# Design review of a minibinder against a possible 2,3-dihydroxyphenylpropionate 1,2-dioxygenase

This site asks a binder to cover hydrophobic side chains while satisfying the polar groups between them. It is built mostly from loops, where leucine, phenylalanine and tryptophan lie among histidines, amides and acids. The target is a possible 2,3-dihydroxyphenylpropionate 1,2-dioxygenase from Alphaproteobacteria.

Target sequence: MAEITGIYTASHTPVMLNFPDSIPAALKDEIFAAYKAMGDDFMAGKPDALIVLSNDHLHNFFLDNFPAYCIGCAESYESPIEHWLHATRRTFAGDQAFGSYLLKNALEAEFDPSFSMEMVLDHGSLTPLELAGVDPDLPIVPVLINCVQPPMPTMRRSYNLGKFLGQAIANYDGVDRVAILATGGISHDIATPRMGMVNEEFDQTFLAHMESGDVDATIQYATDFVHTAGNGCEEIRMWMAAMGAANGATYERTYYKAVNDWYTGIGIGRFKVS

Starting minibinder, 71 residues: MTPREKLLLDFLKRLQGNGISEERIIKDARYRAKQLGYDISDIDLEKIFDVSSFTEEQLEIILEAISPFFA

This is the structural model for those sequences.
């Protein structure tokens, strides 16, 4: 039976990697220190495996056949898929047995994920992994949620996927200690007339709901208002899954800043699972 | 080139650099623009790389259609 050692949420905008100096140096240092602090907390839990909740940005999958959910079942994951991303090129270890276990049990729990044996990590997974300093030898299992093209899994369904993940981890004997990193969000709008607009009011209200521990109110707020917070805010589905896996553990934000020159409400937080 | 024309060209070159074919880019852009509710009957997406051939309104639609690649 595996223990969850930590559940983390973190924005994944590639602008942090490609244009770090487009904001004042003091602010950049503050934000990067917050990602490092998340990584330090993560490593203190000594996990044996990491589930990475993220989305595909139309690099592994396309609109000829786009999955609602996808579970990584590879022995390793190359990164990044984007040649333009200013990130360290490397291979992350995969936990194929754990990915295959999650896939089988997801199908039995009436989720219909696809799987990938050859997925390559995009900026969604890689950005917070790099900034947090996650050791590439730590085996990962990517779990992807469609945040790109309607119809998408609902906020409730994304939360329920997280509940399934928590239950499946508790029953798994292949590893002892599992961490979860949920990437993406908060508000951001890309390649629209509103690009550069960050909806700080949405971000602050959403974070307050997360911190309240009122699951139904949080899901309802996210459902009703995500459309006001830009096309990238759909990625809070990964945060809904993190909340589901947390199984009532208290959420705390560890950092938030509306960063207009990075087009994103930068949010980092954790669930107090142990 | 205008700022939107430069942005679109930069995005398209990034996608091609990742090995995503012009045909794939056009198909996904078309599906997304229609799903977003736009009338694209007057947008010749087969000329997507001829960025100066589009109006500002057409550029906004195309940019929104390919935005998920970069979010």
């Amino acid at each position: 039976m595996a223990e969850i050692t930590g559940i983390y949420t973190a924005s994944h905008t590639p602008v942090m990697l490609n244009f770090p100096d487009s904001i004042p140096a003091a602010l950049k240092d503050e934000i990067f220190a917050a990602y490092k602090a998340m990584g330090d907390d993560f490593m203190a839990g000594k996990p044996d495996a990491l589930i990475v909740l993220s989305n595909d940005h139309l690099h592994n999958f396309f609109l000829d056949n786009f999955p609602a959910y996808c579970i990584g079942c590879a022995e390793s994951y190359e990164s990044p898929i984007e040649h333009w991303l200013h990130a360290t090129r490397r291979t992350f270890a995969g936990d194929q047995a754990f990915g295959s276990y999650l896939l089988k049990n997801a199908l039995e729990a009436e989720f219909d994920p696809s799987f990938s044996m050859e997925m390559v990590l995009d900026h969604g997974s890689l950005t917070p992994l790099e900034l947090a300093g996650v050791d590439p030898d730590l085996p990962i299992v990517p779990v992807l949620i469609n945040c790109v093209q309607p119809p998408m899994p609902t906020m409730r369904r994304s939360y329920n996927l997280g509940k399934f993940l928590g239950q499946a981890i508790a029953n798994y004997d292949g590893v002892d200690r599992v961490a979860i990193l949920a990437t993406g969000g908060i508000s951001h709008d890309i390649a629209t007339p509103r690009m550069g607009m960050v909806n700080e009011e949405f971000d602050q209200t959403f974070l307050a709901h997360m911190e309240s521990g009122d699951v139904d109110a949080t899901i309802q707020y996210a459902t009703d208002f995500v459309h006001t917070a830009g096309n990238g805010c759909e990625e809070i589905r990964m945060w809904m899954a993190a909340m589901g896996a947390a199984n009532g553990a208290t959420y705390e934000r560890t950092y938030y800043k509306a960063v207009n020159d990075w087009y994103t409400g930068i949010g980092i937080g954790r669930f107090k699972v142990s | 080139m205008t700022p939107r024309e430069k942005l679109l060209l930069d995005f398209l070159k990034r996608l091609q650099g990742n090995g995503i074919s012009e045909e794939r880019i056009i198909k996904d852009a078309r599906y997304r623009a229609k799903q977003l509710g736009y009338d694209i009957s007057d947008i010749d997406l087969e000329k997507i790389f001829d960025v100066s051939s589009f109006t500002e309104e057409q550029l906004e639609i195309i940019l929104e259609a390919i935005s998920p690649f970069f979010a």

Nothing here is measured at the bench: all structures and effects on binding are computed. Each mutant is made from, and compared with, the best design so far, called the reference. Residues belong to the binder unless labelled as the target's.

## S67L and A71S

S67, in helix 3, lies against target I190 and hydrogen-bonds to target N231, while the backbone of the terminal A71 bonds to target H188. If the binder is given S67L and A71S, it is predicted to bind far worse, and the starting design remains the reference.

L67 touches target I190 and N231 but cannot form the side-chain hydrogen bond, whereas S71 keeps its backbone bond. Elsewhere, N18 loses a bond to target H83 and R32 leaves target L63. Removing a polar partner at position 67 may be the cost, but neither change is tested alone.

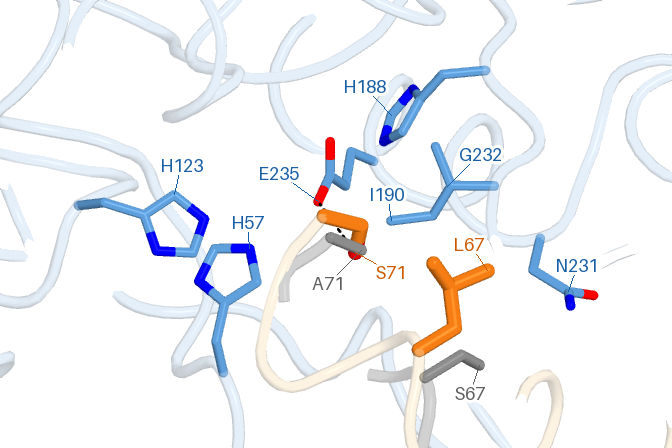
S67L and A71S near target H188, I190 and N231, with old side chains in gray, new ones in orange and target residues in blue. The close-ups each come from a single predicted structure, whose polar contacts are dashed; the text follows the consensus of the predictions, so the two can differ.

## R14F

R14, in helix 1, rests against target W84. Taken on its own, R14F appears in the prediction to disfavor binding strongly, and it is dropped.

The mutant cannot be placed reliably on the target, so there are no new contacts to interpret. A rigid ring may fit poorly where a flexible, polar-tipped chain lies, though that remains a guess.

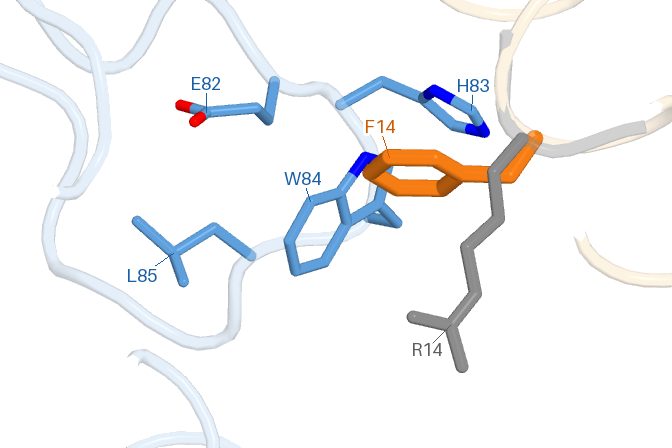
R14F, with the mutant laid onto the reference pose, near target E82, H83 and W84.

## E64D

E64, in helix 3, contacts target T192. As far as binding the target goes, E64D is predicted to be neutral, and the reference stands.

The shorter acid only grazes target A191 and N231. Since it gives up target T192 at no evident cost, that contact probably contributes little.

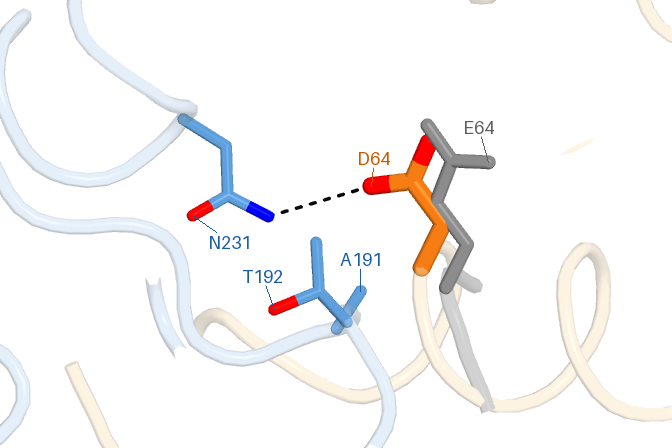
E64D beside target A191, T192 and N231.

## Y31L and F69T

Y31, in helix 2, leans on target L63, and F69, in helix 3, covers target L58 and H59. The note on Y31L with F69T is that the pair weakens predicted affinity. Neither is kept.

L31 still reaches target L63, while T69 meets target H57 and L58 but no longer H59. Contacts appear at target M195, P150 and A191, but N18, R32 and P68 lose packing against target H59, L63 and L58, respectively. Smaller side chains plausibly cover this patch less well, although the loss cannot be assigned to either change.

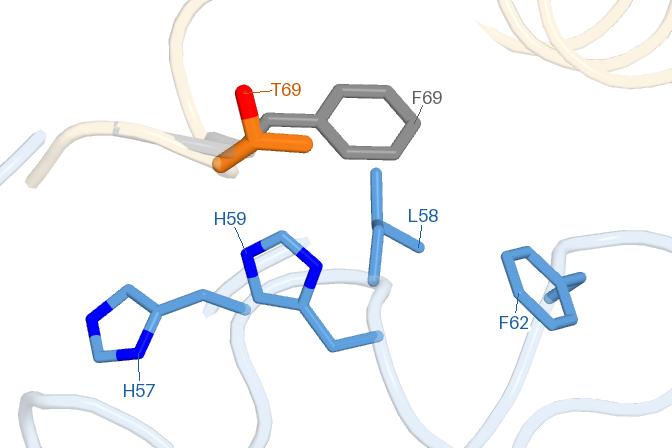
F69T among target H57, L58, H59 and F62.

## F69Y and A71L

F69 sits over target L58 and H59, and A71 engages only target H188, through its backbone. Given F69Y and A71L, the binder is expected to bind better, and this mutant becomes the reference.

Y69 keeps the ring's contacts. L71 retains the backbone bond and extends onto target I190, N231 and G232. That added coverage is a reasonable explanation, but the changes arrive together and tyrosine may also contribute.

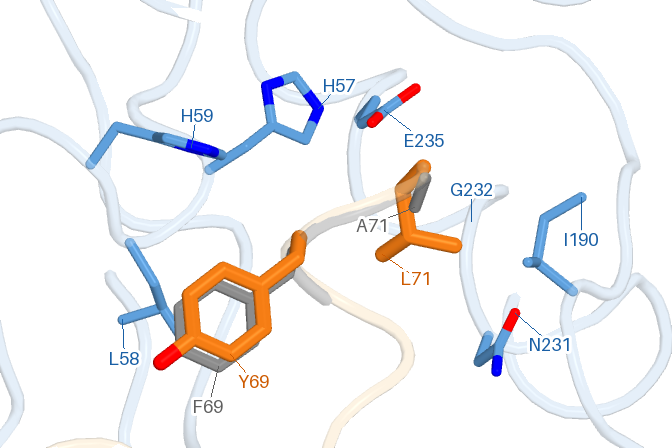
F69Y and A71L with target L58, H59, I190, N231 and G232.

## Q35S

Q35, in helix 2, rests against target Q149. By itself, Q35S appears to favor binding in the model, and it is carried forward.

S35 forms a hydrogen bond to target Q149. The short side chain seems to put its hydroxyl at a useful distance from that amide, turning a simple contact into a directional one with less flexibility to lose.

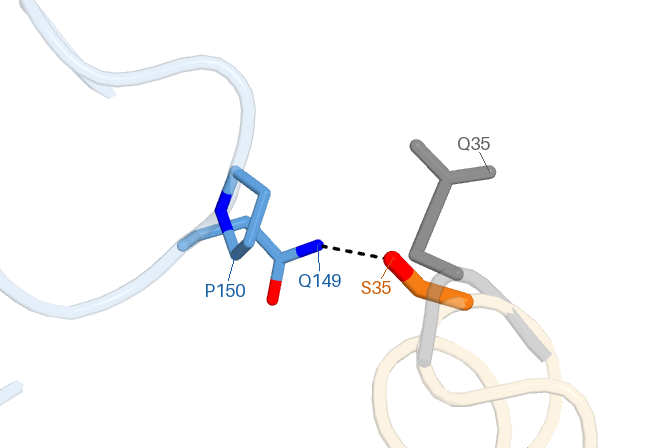
Q35S beside target Q149 and P150.

## R14K

R14 still lies along target W84. Where binding is concerned, R14K is computed to be neutral, so arginine stays.

K14 makes the same contact. Both residues offer the indole a flexible carbon chain with a charged tip, which suggests that arginine's guanidinium group is not specifically required.

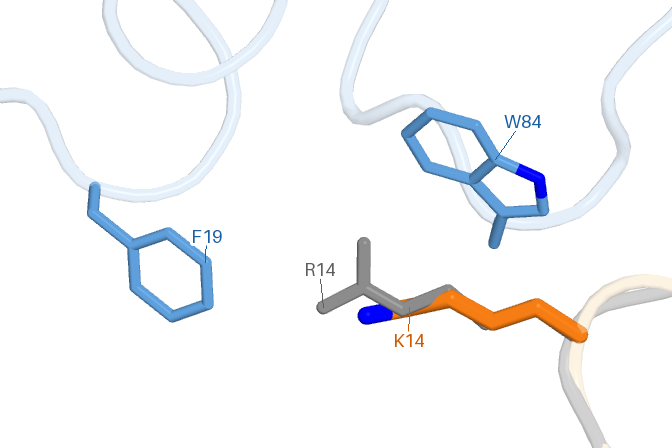
R14K near target F19 and W84.

## L63E

The binder's own L63, in helix 3, sits against target A191. L63E, it should be noted, greatly weakens predicted affinity, and leucine is retained.

E63 only skims target A191, T192 and P193. A new salt bridge from E64 to target R194 and a contact between I20 and target H59 do not compensate. The likely problem is that a carboxylate is costly to strip of water and cannot replace leucine against a small nonpolar surface.

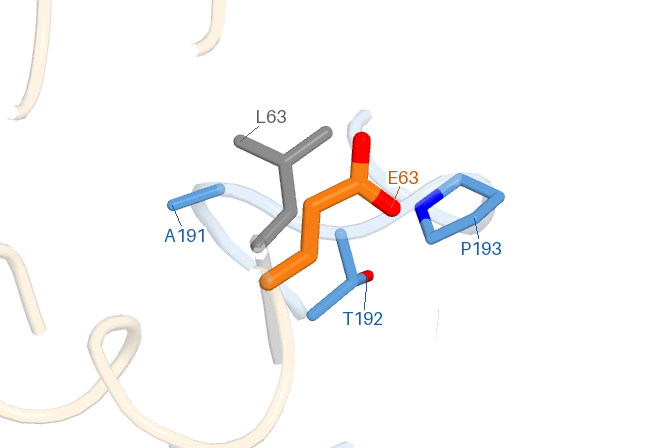
L63E facing target A191, T192 and P193.

## R24H

R24, in helix 2, touches target F62 and D64 and forms a salt bridge with the latter. If the binder receives R24H, it is predicted to bind worse, and the reference is unchanged.

H24 keeps the contact with target F62 but loses target D64 altogether. Histidine is shorter and mostly uncharged at neutral pH, so the missing salt bridge is the probable cause.

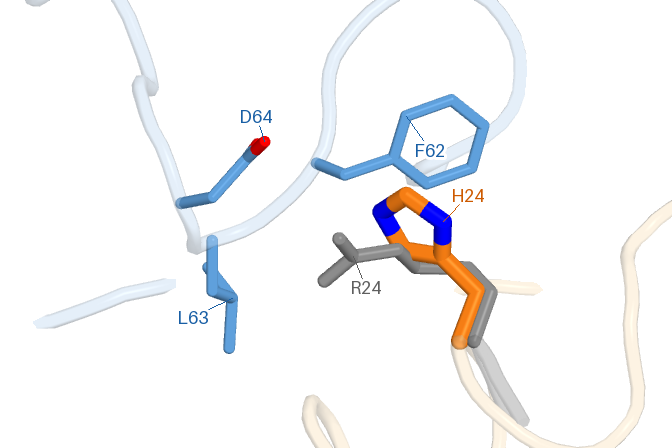
R24H with target F62, L63 and D64.

## R4Y

R4, in helix 1, only brushes target P193. Considered alone, R4Y appears binding-neutral in the model and is not adopted.

Y4 is just as marginal a neighbor of target P193. The position probably lies too far toward the rim for the exchange of a charge for a ring to matter.

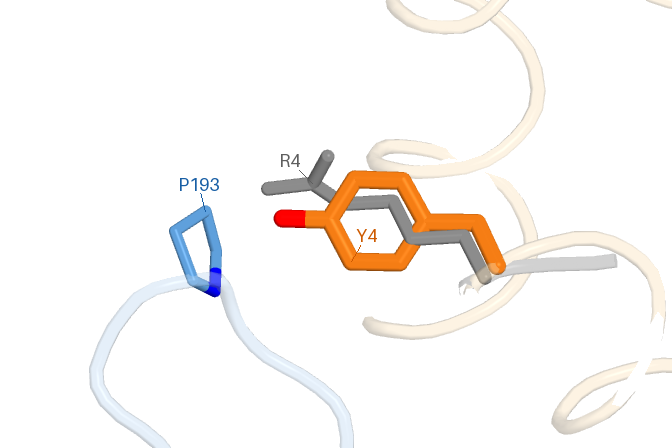
R4Y near target P193.

## D28Y

D28, in helix 2, touches target L63 and hydrogen-bonds to its backbone. As far as predicted binding goes, D28Y is neutral, and aspartate stays.

Y28 gives up that bond, spreads across target L58, F62, L63 and Q149, and hydrogen-bonds to the last. F11, N18 and K27 gain contacts with target I190, I81 and L63, respectively, but N18 loses target H59 and I20 loses target F62. The gains and losses may simply cancel.

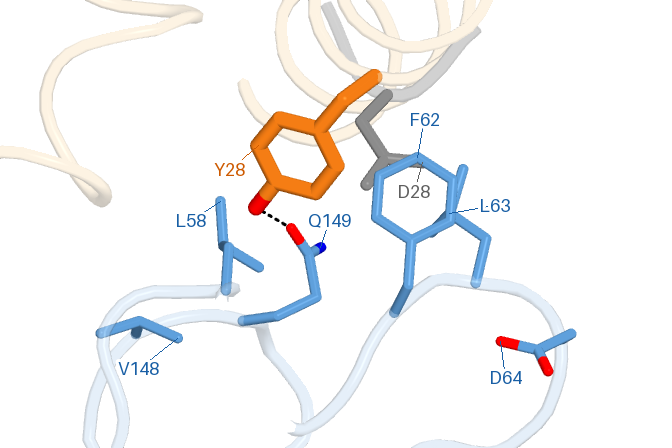
D28Y among target L58, F62, L63 and Q149.

## G17W

G17, in helix 1, hydrogen-bonds through its backbone to target H83. The note on G17W is that it leaves modelled affinity about as it is, so glycine remains.

W17 lies against target H83 and W84, and the backbone bond is gone. There appears to be room for a large ring, but its packing may only repay the lost bond.

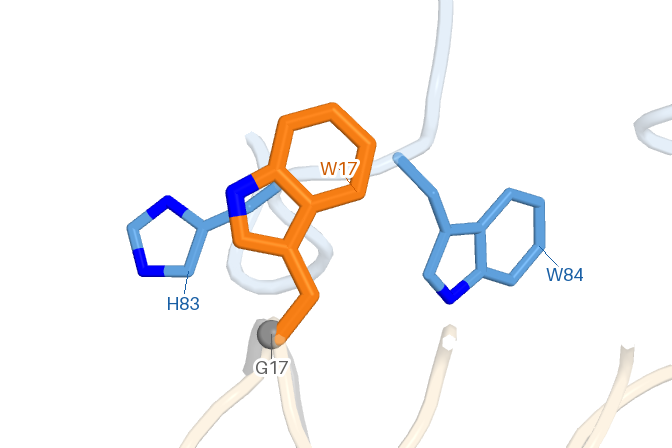
G17W beside target H83 and W84.

## N18D

N18, in helix 1, touches target H59 and E82 and hydrogen-bonds to target H59 and the backbone of target H83. With N18D, the binder is predicted to bind better, and the change joins the reference.

D18 preserves those interactions and adds a hydrogen bond to target W84, while I20 gains contact with target H59. Aspartate has nearly the shape of asparagine but accepts hydrogen bonds at both tips, which probably suits this cluster of donors.

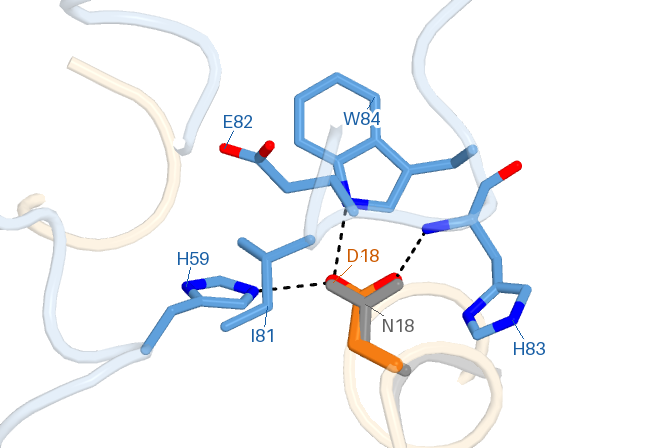
N18D among target H59, E82, H83 and W84.

## R4Y in the D18 background

In the updated reference, R4 still makes only glancing contact with target P193. Taken on its own, R4Y again appears neutral for computed binding and is left out.

Y4 scarcely reaches the same proline. A backbone-to-backbone hydrogen bond appears between E64 and target A191, with no evident benefit, and position 4 still looks peripheral.

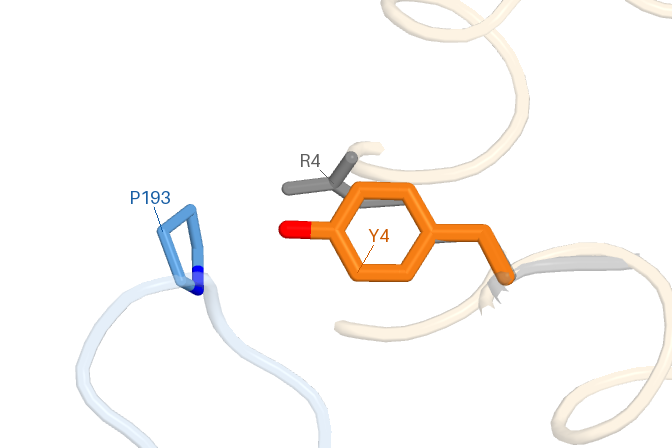
R4Y in the D18 background, near target P193.

## L71Q

The terminal L71 covers target I190, N231 and G232, with its backbone bonded to target H188. For binding the target, L71Q is predicted to be neutral, and leucine is kept.

Q71 holds these contacts and adds hydrogen bonds to the side chain and backbone of target N231, while S67 gains contact with target I190. The new bonds may do no more than pay for taking an amide out of water.

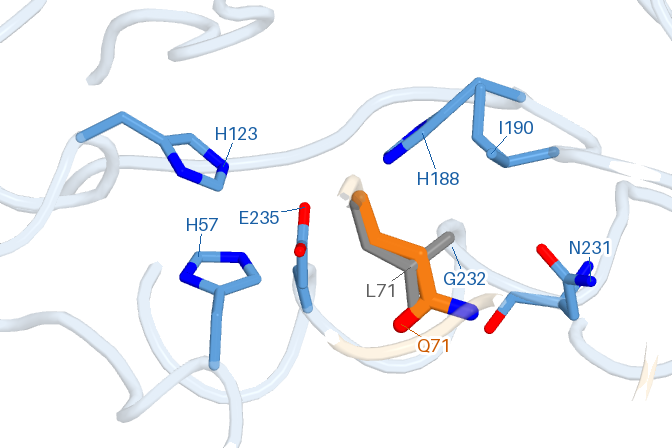
L71Q with target H188, I190, N231 and G232.

## F70W

F70, in helix 3, rests on target W84. As for F70W, it leaves expected affinity essentially unchanged and is not carried forward.

W70 keeps target W84 and also reaches target I190. E60 gains contact with target P193, and the L71 backbone bonds to target H12. These additions do not explain the flat outcome; phenylalanine may already supply the useful packing.

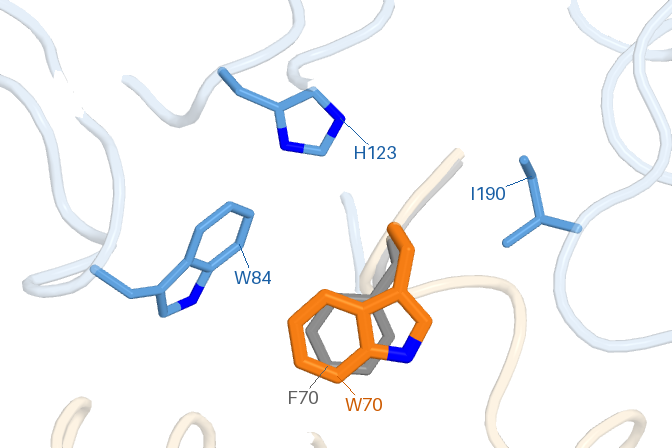
F70W near target W84, H123 and I190.

## R14Q and S67Q

R14 contacts target W84, and S67 hydrogen-bonds to target N231. If the binder is given R14Q and S67Q, it is expected to bind about the same, and the reference stands.

Q14 stays against target W84. Q67 touches target I190 and N231, and its hydrogen bonds go instead to target D189 and the backbone of target I190. F70 and L71 gain contacts, while P68 leaves target L58. Each glutamine may preserve its position's role, though opposing effects could be hidden in the pair.

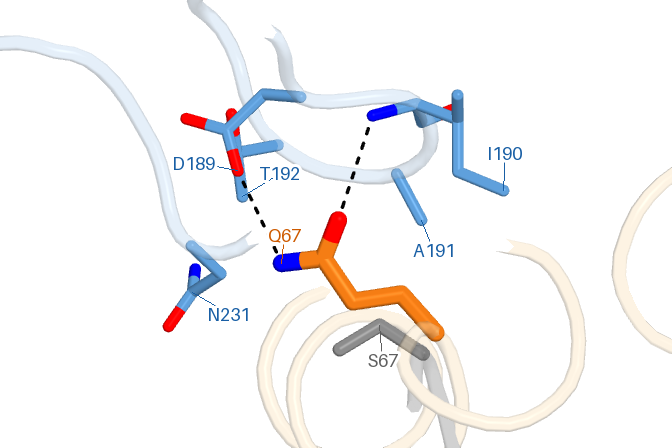
S67Q beside target D189, I190 and N231.

## The design with N18D, Q35S, F69Y and A71L

The best design overall carries these four changes. It is predicted to bind far better than the starting design, and its interface is modelled with confidence.

Final sequence: MTPREKLLLDFLKRLQGDGISEERIIKDARYRAKSLGYDISDIDLEKIFDVSSFTEEQLEIILEAISPYFL

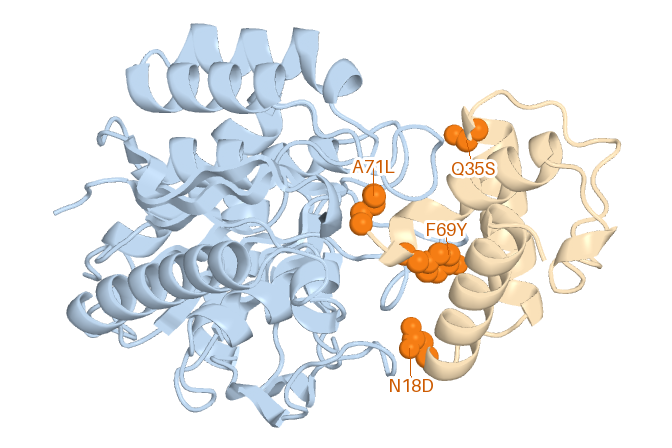
The final complex, with the target in pale blue, the binder in pale orange and side chains that differ from the start as orange spheres.

## What this target wants from a binder

The predictions favor well-placed polar groups on helices 1 and 2: aspartate at 18 for target H59, H83 and W84, arginine at 24 for target D64, and serine at 35 for target Q149. Position 14 accepts flexible polar chains against target W84, but phenylalanine there is best avoided.

Along helix 3 and the tail, they favor leucine at 63 against target A191 and aromatic rings at 69, over target L58 and H59, and at 70, against target W84. Leucine or glutamine at 71 covers target I190, N231 and G232. Position 67 seems to want a hydrogen-bonding side chain, although the evidence there, as at 69, comes only from paired changes. I20, R32 and P68 also line the interface but are untested.

The predictions argue against an acid at 63, giving up the salt bridge at 24, shrinking the rings at 31 and 69 together, and combining S67L with A71S. Larger rings at 17, 28 and 70 bring no predicted gain, so extra contact alone is a poor reason to keep a change.